Interviewer: The target is a bacterial CoA-binding domain-containing protein, possibly just one domain of it: MSNIARILQDSRIIAIVGMSDKPERASHEVADYLLRHGYRVLPVNPALAGRDVLGQRAYATLTQAAAAVAPARIDIVDCFRKPADILPIAEEAIAVKAGCLWLQLDVINEEAAQLARAAGLDVVMDHCTKIEHRKLAVAA

The starting nanobody, numbered sequentially along its chain, is: EVQLVESGGGLVQAGGSLRLFCAASGFIPGKKMAAWLRQAPGKRREWVALILPTGIISYADSVKDRFTISRDNAKNTVSLQMNSLKPEDTAIYFCARRDSKNKLLWGQGTQVTVSS

Folding the sequences together gives this model.
């Protein structure tokens, strides 16, 4: 079983960093998909903080989202941000002891990946959580 | 190019204490991330402690309540106070920081050996 498959199967709480409130945006579509498939989704975007998106309370920061689910952890930090923005997100994911740093399609940051792996997080880059989850449903 | 130099390592008996220091050779804005990692023989480099730019501090569970990270912006240094040391804490300890251009910098490491 692939590392990606194990991560998705073992995860329950996913934070969407770079969440959009616009239905046509990838982060919104992926969040909707994950909610429909039994994941708890925590939208993270300072611009949306305090509002509900897809019925979920949005948080300004990953730290605030982590506090809201404590003592449970965030299993996947699912990043819809450009590569230049990833290192600060990785640092915050480490600080909240998340399970995995997940960078969406076309998002690669080797510095952030090395730091997160050194902190014991799983790292996935350049993959879509929705696409990879659908592969598991077909294989079952 | 800014360089990081760790110091304060050495040999210490179990139950003892050490204080590690990380000095930068050039300017690092005081709010930049600071971290300590370690690598024991035959093991992967692992996380120890972090200060975020926001001032939030986090520790690995294995060192919580025994280690304290601090940052002295006036001296441009980061330190790690290590108390109640155990043989399992034996490792090379590395400082990590971001420079003024947000590049991740690593030090060369300082050896900490805890004898039983």

Designer: Every structure and every effect on binding here is a computed prediction, not a measurement.

Interviewer: The first round is S58R. Does it retain, exceed or fall short of the starting design's predicted binding?

Designer: It falls far short. The binder's S58, in CDR2, rests against the target's A95 and hydrogen-bonds to its backbone. With arginine, no reliable complex is predicted. A long, charged side chain probably cannot fit where serine sits so close to the helix. S58 stays.

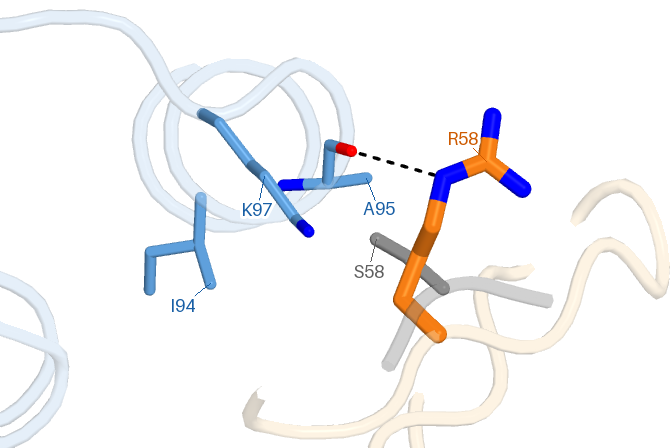
S58R near the target's I94, A95 and K97, with the old side chain gray, the new one orange and target residues blue. These views use one predicted model apiece and draw its polar contacts as dashes; a bond that most other predictions lack is treated as absent in the text.

Interviewer: Is Y59A+K103N tolerated without loss of predicted affinity?

Designer: Yes, and it improves greatly. The binder's position 59, in CDR2, hydrogen-bonds through its backbone to the target's K97 both before and after. In CDR3, K103 grazes the target's E111, whereas asparagine has no lasting contact. The binder's L52 also loses touch with the target's E92, and its K64 comes near the like-charged K97. None of this explains the gain, and neither replacement can be credited from this round alone. Both go into the best design so far.

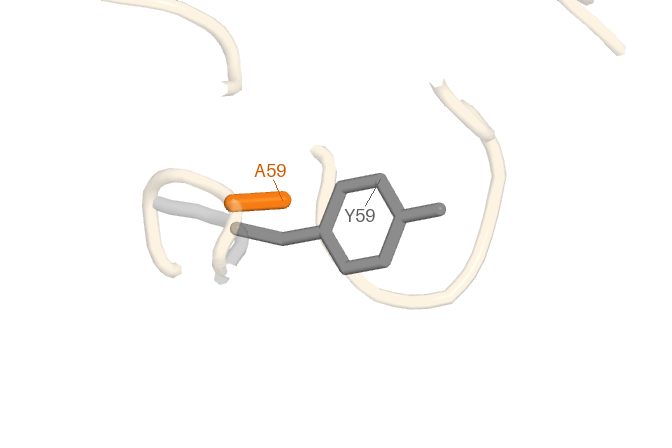
Y59A, with no target residue close enough to be drawn.

Interviewer: In what direction, if any, would L104F move predicted binding?

Designer: Sharply downward. The binder's L104, in CDR3, only brushes the target's L87 and E111, yet phenylalanine leaves the docking uncertain. A rigid aromatic ring may be the wrong shape for that space. We keep leucine.

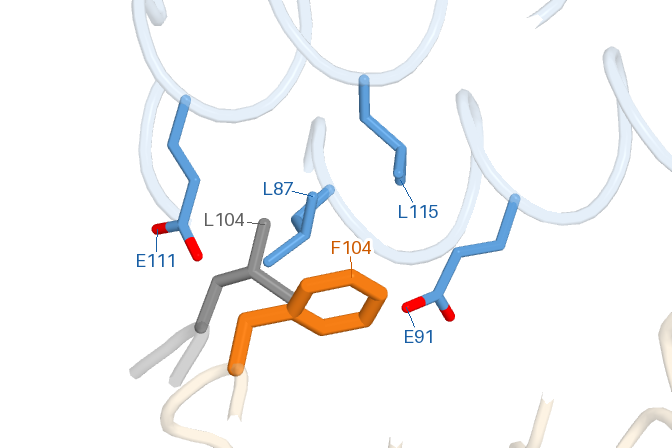
L104F near the target's L87, E91, E111 and L115.

Interviewer: Does A59G match, beat or trail the best design so far?

Designer: It is predicted to trail badly. The backbone hydrogen bond to the target's K97 survives, so the contacts don't explain the drop. Glycine may make this stretch of CDR2 too flexible. Alanine remains.

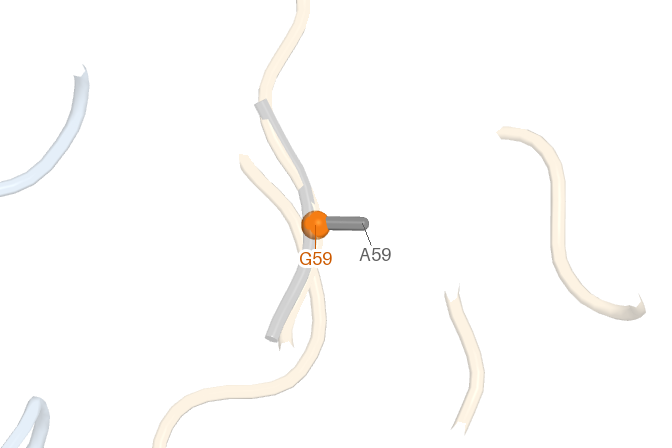
A59G, with no target residue near enough to show.

Interviewer: Can A59Y be made without losing predicted affinity?

Designer: No, a great deal is lost. With the original tyrosine back, the model no longer settles on a pose, where alanine supports one with the backbone bond to the target's K97. This isolates one half of the earlier pair and shows that alanine matters. I infer that position 59 prefers a small side chain to a bulky one or none, so A59 stays.

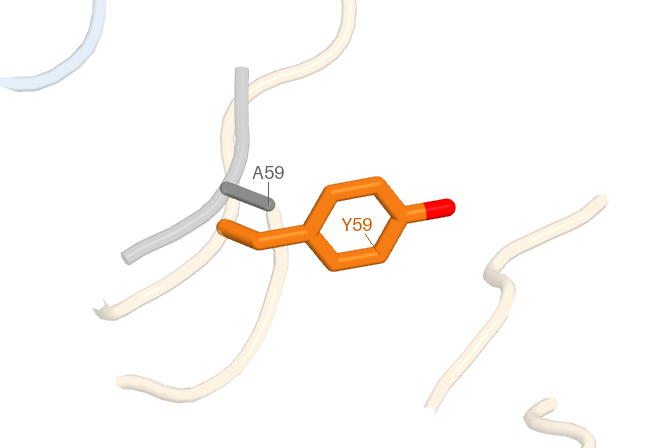
A59Y, with no target residue within drawing range.

Interviewer: Which way, if at all, does L50P+L104V shift modelled binding?

Designer: Far downward. The binder's L50, in CDR2, lies against the target's hydrophobic I94 and A95, while L104 lightly meets L87 and E111. The variant has no dependable placement. Proline could distort the strand, and valine has less reach than leucine, but their effects cannot be separated. Neither is kept.

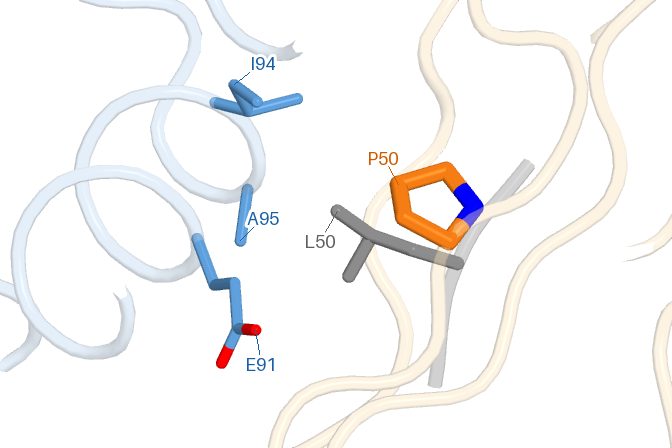
L50P laid onto the earlier design's pose, near the target's E91, I94 and A95.

Interviewer: Does R98Y hold, raise or lower the expected binding?

Designer: It lowers it greatly. The binder's R98, in CDR3, packs against the target's L87 and forms a salt bridge with E91. Tyrosine offers a surface for packing but no positive charge, and no convincing complex emerges. Losing the charge pair is a likely cause. Arginine stays.

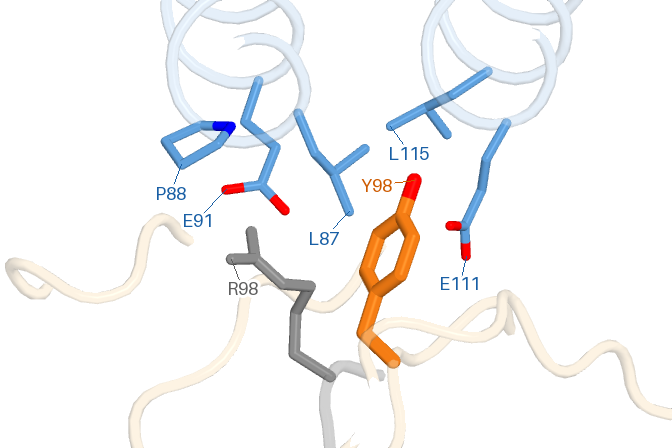
R98Y near the target's L87, P88, E91, E111 and L115.

Interviewer: Is M33D tolerated, as far as predicted affinity goes?

Designer: No, the loss is large. The binder's M33, in CDR1, lies against the target's E91, and with aspartate the binding mode becomes uncertain. Swapping a neutral, flexible side chain for a short acid next to glutamate probably costs packing and adds repulsion. We keep methionine.

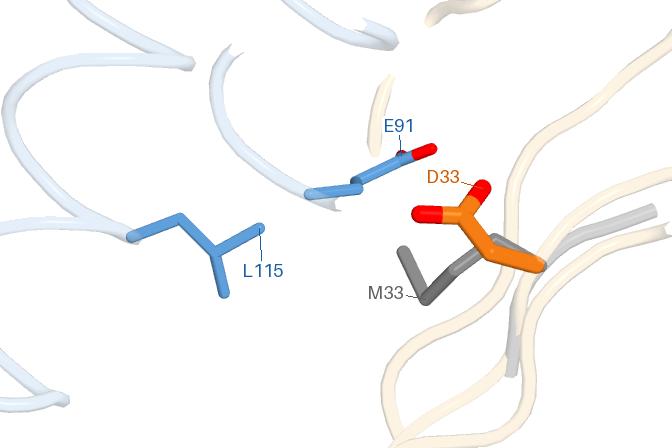
M33D laid onto the earlier design's pose, near the target's E91 and L115.

Interviewer: Where does S58W take predicted binding?

Designer: Steeply down. Tryptophan cannot reproduce the short reach of serine's hydroxyl to the backbone of the target's A95, and no trustworthy pose results. Arginine and tryptophan differ in chemistry but are both large, which suggests crowding, loss of that hydrogen bond, or both. Serine remains.

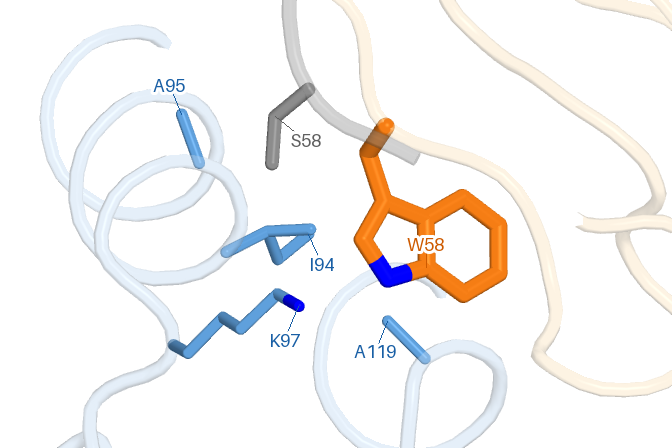
S58W near the target's I94, A95, K97 and A119.

Interviewer: Does I56T retain, exceed or fall short of the best design so far?

Designer: Its predicted binding falls well short. The binder's I56, in CDR2, makes glancing contact with the target's T63, and the smaller, more polar threonine makes no consistent contact. So faint a touch hardly accounts for so large a drop, though isoleucine may also support the loop. It stays.

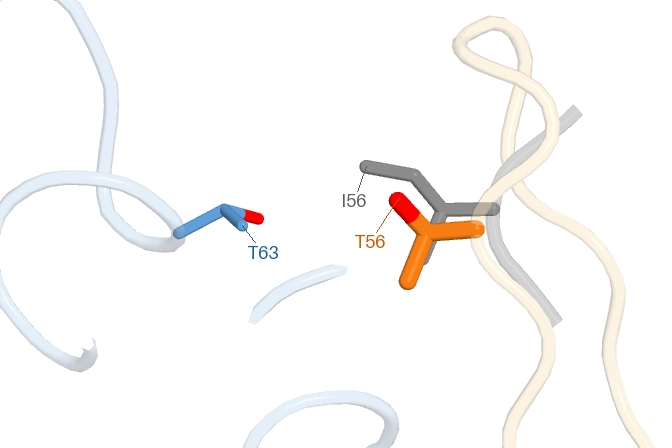
I56T beside the target's T63.

Interviewer: Does N103K go in without a cost in predicted affinity?

Designer: Yes, and there is a clear gain. Asparagine has no stable contact, while the restored lysine skims the target's L87 and E111, where its positive charge may suit the glutamate. The binder's L104 now packs against the target's L87 and L115, its L52 regains E92, and its K64 is no longer close to K97. This becomes the best design so far. It differs from the start only by Y59A, so that replacement accounts for the earlier gain.

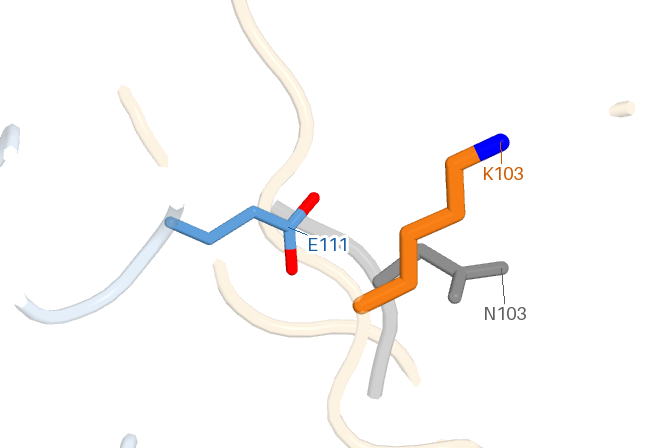
N103K beside the target's E111.

Interviewer: In what direction, if any, does L104H move modelled binding?

Designer: Strongly downward. The binder's L104 now nestles against the target's L87, E111 and L115, and histidine leaves the nanobody without a well-defined placement. A flat, polar ring seems poorly matched to a patch lined by two leucines. Leucine is retained.

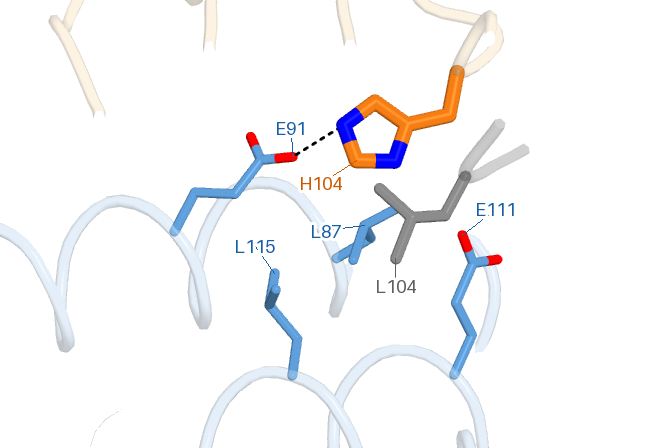
L104H near the target's L87, E91, E111 and L115.

Interviewer: With K103 restored, does S58W equal, beat or trail the best design so far?

Designer: It trails by a wide margin in the prediction. Serine still packs and hydrogen-bonds at the target's A95, and tryptophan again gives no reliable complex. The change in CDR3 apparently does nothing to make room here, so S58 stays.

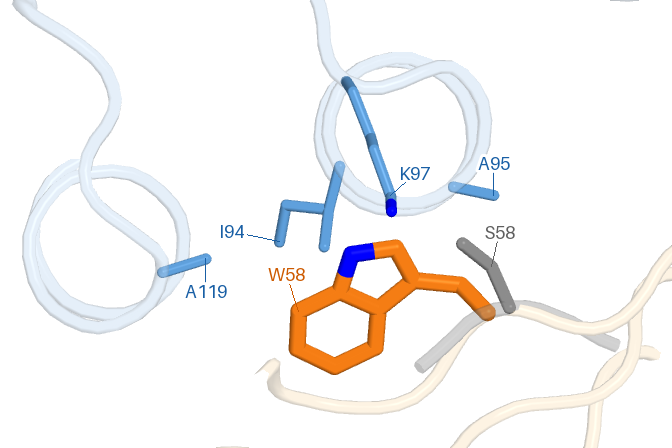
S58W beside the target's I94, A95, K97 and A119.

Interviewer: Is S58A+L104W tolerated without loss of expected affinity?

Designer: No, it drops heavily, and the docking is uncertain. Alanine lacks the hydroxyl that bonds to the target's A95, while tryptophan puts a large ring where leucine meets L87, E111 and L115. Either could be responsible, so this does not tell us whether alanine alone would serve at 58. Both are discarded.

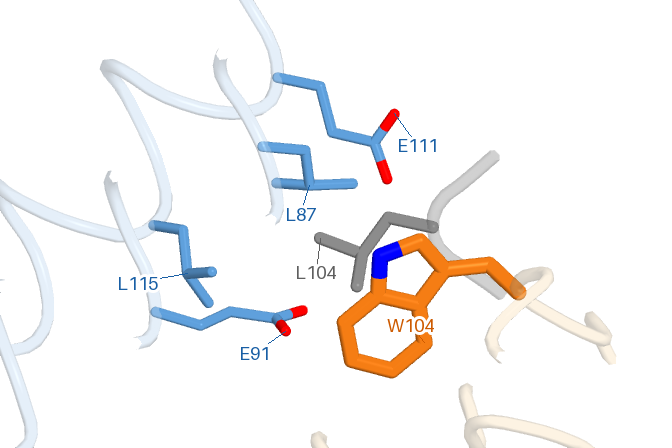
L104W near the target's L87, E91, E111 and L115.

Interviewer: Which way, if any, would L104I move predicted binding?

Designer: Clearly upward. Isoleucine packs against the same target residues as leucine: L87, E111 and L115. It has the same size and hydrophobic character but branches nearer the backbone, which may fit the patch better or steady CDR3. The contacts alone don't show why. It joins the best design so far.

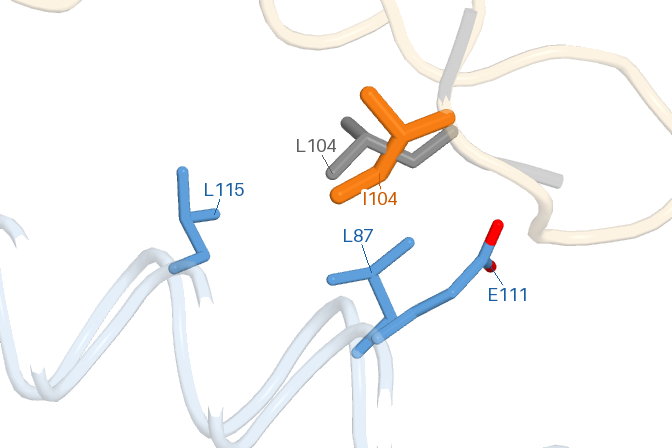
L104I near the target's L87, E111 and L115.

Interviewer: Does L52P preserve, improve or weaken the modelled binding?

Designer: It weakens it severely. The binder's L52, in CDR2, spans the target's E91, E92 and A95, and with proline no credible pose is found. Proline has less reach and constrains the backbone, so it probably sacrifices packing and may bend the loop. Leucine stays.

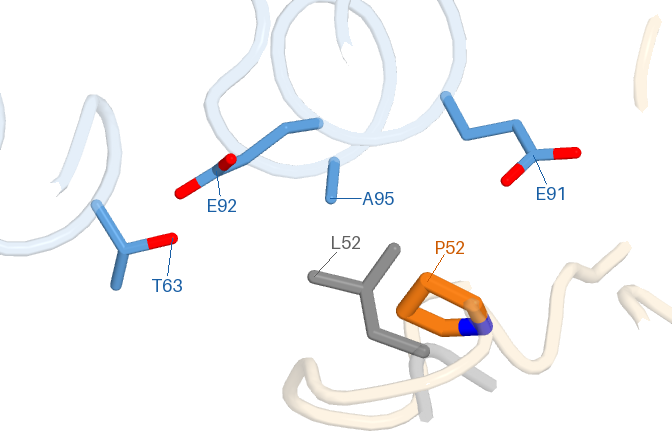
L52P near the target's T63, E91, E92 and A95.

Interviewer: Which design comes out best overall?

Designer: The one carrying Y59A+L104I, which has a confidently modelled interface and is predicted to bind far better than the start. Its sequence is: EVQLVESGGGLVQAGGSLRLFCAASGFIPGKKMAAWLRQAPGKRREWVALILPTGIISAADSVKDRFTISRDNAKNTVSLQMNSLKPEDTAIYFCARRDSKNKILWGQGTQVTVSS

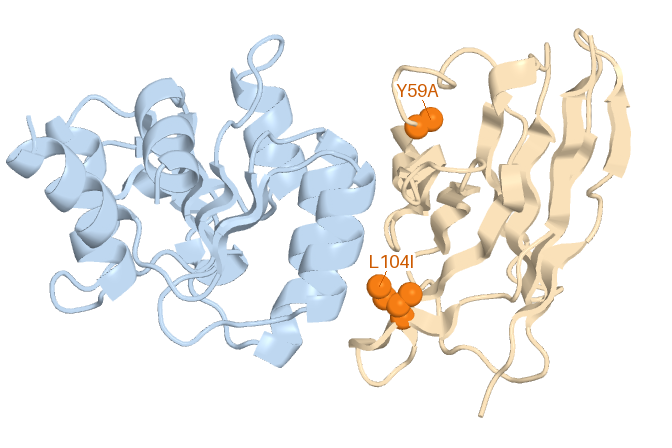
The whole final complex, with the target pale blue, the binder pale orange and side chains that differ from the start as orange spheres.

Interviewer: What does this target want from a binder?

Designer: The predictions favor hydrophobic packing across its helices, supported by a few polar anchors. The binder's L50 and L52 together cover the target's E91, E92, I94 and A95, and I56 reaches T63. At binder position 104, a medium aliphatic side chain suits the target's L87, E111 and L115, with isoleucine ahead of leucine. The target's E91 is best met by the binder's positive R98 and neutral M33. A small hydroxyl at 58 bonds to the backbone of the target's A95. Alanine is preferred at 59, and lysine over asparagine at 103.

Other contacts appear in the final model but go untested. The binder's framework W47 packs against the target's I94, K97 and A119 and shares a backbone hydrogen bond with A118. Its L37 meets L115, its D61 forms a salt bridge with K97, and its N102 bonds to the backbone of A84.

On the binder, the predictions argue against bulk at 58, tyrosine or glycine at 59, aromatic rings at 104, an acid at 33, tyrosine at 98, threonine at 56 and proline at 52. Proline at 50, valine at 104 and alanine at 58 appear only in unfavorable pairs, so their individual effects remain open.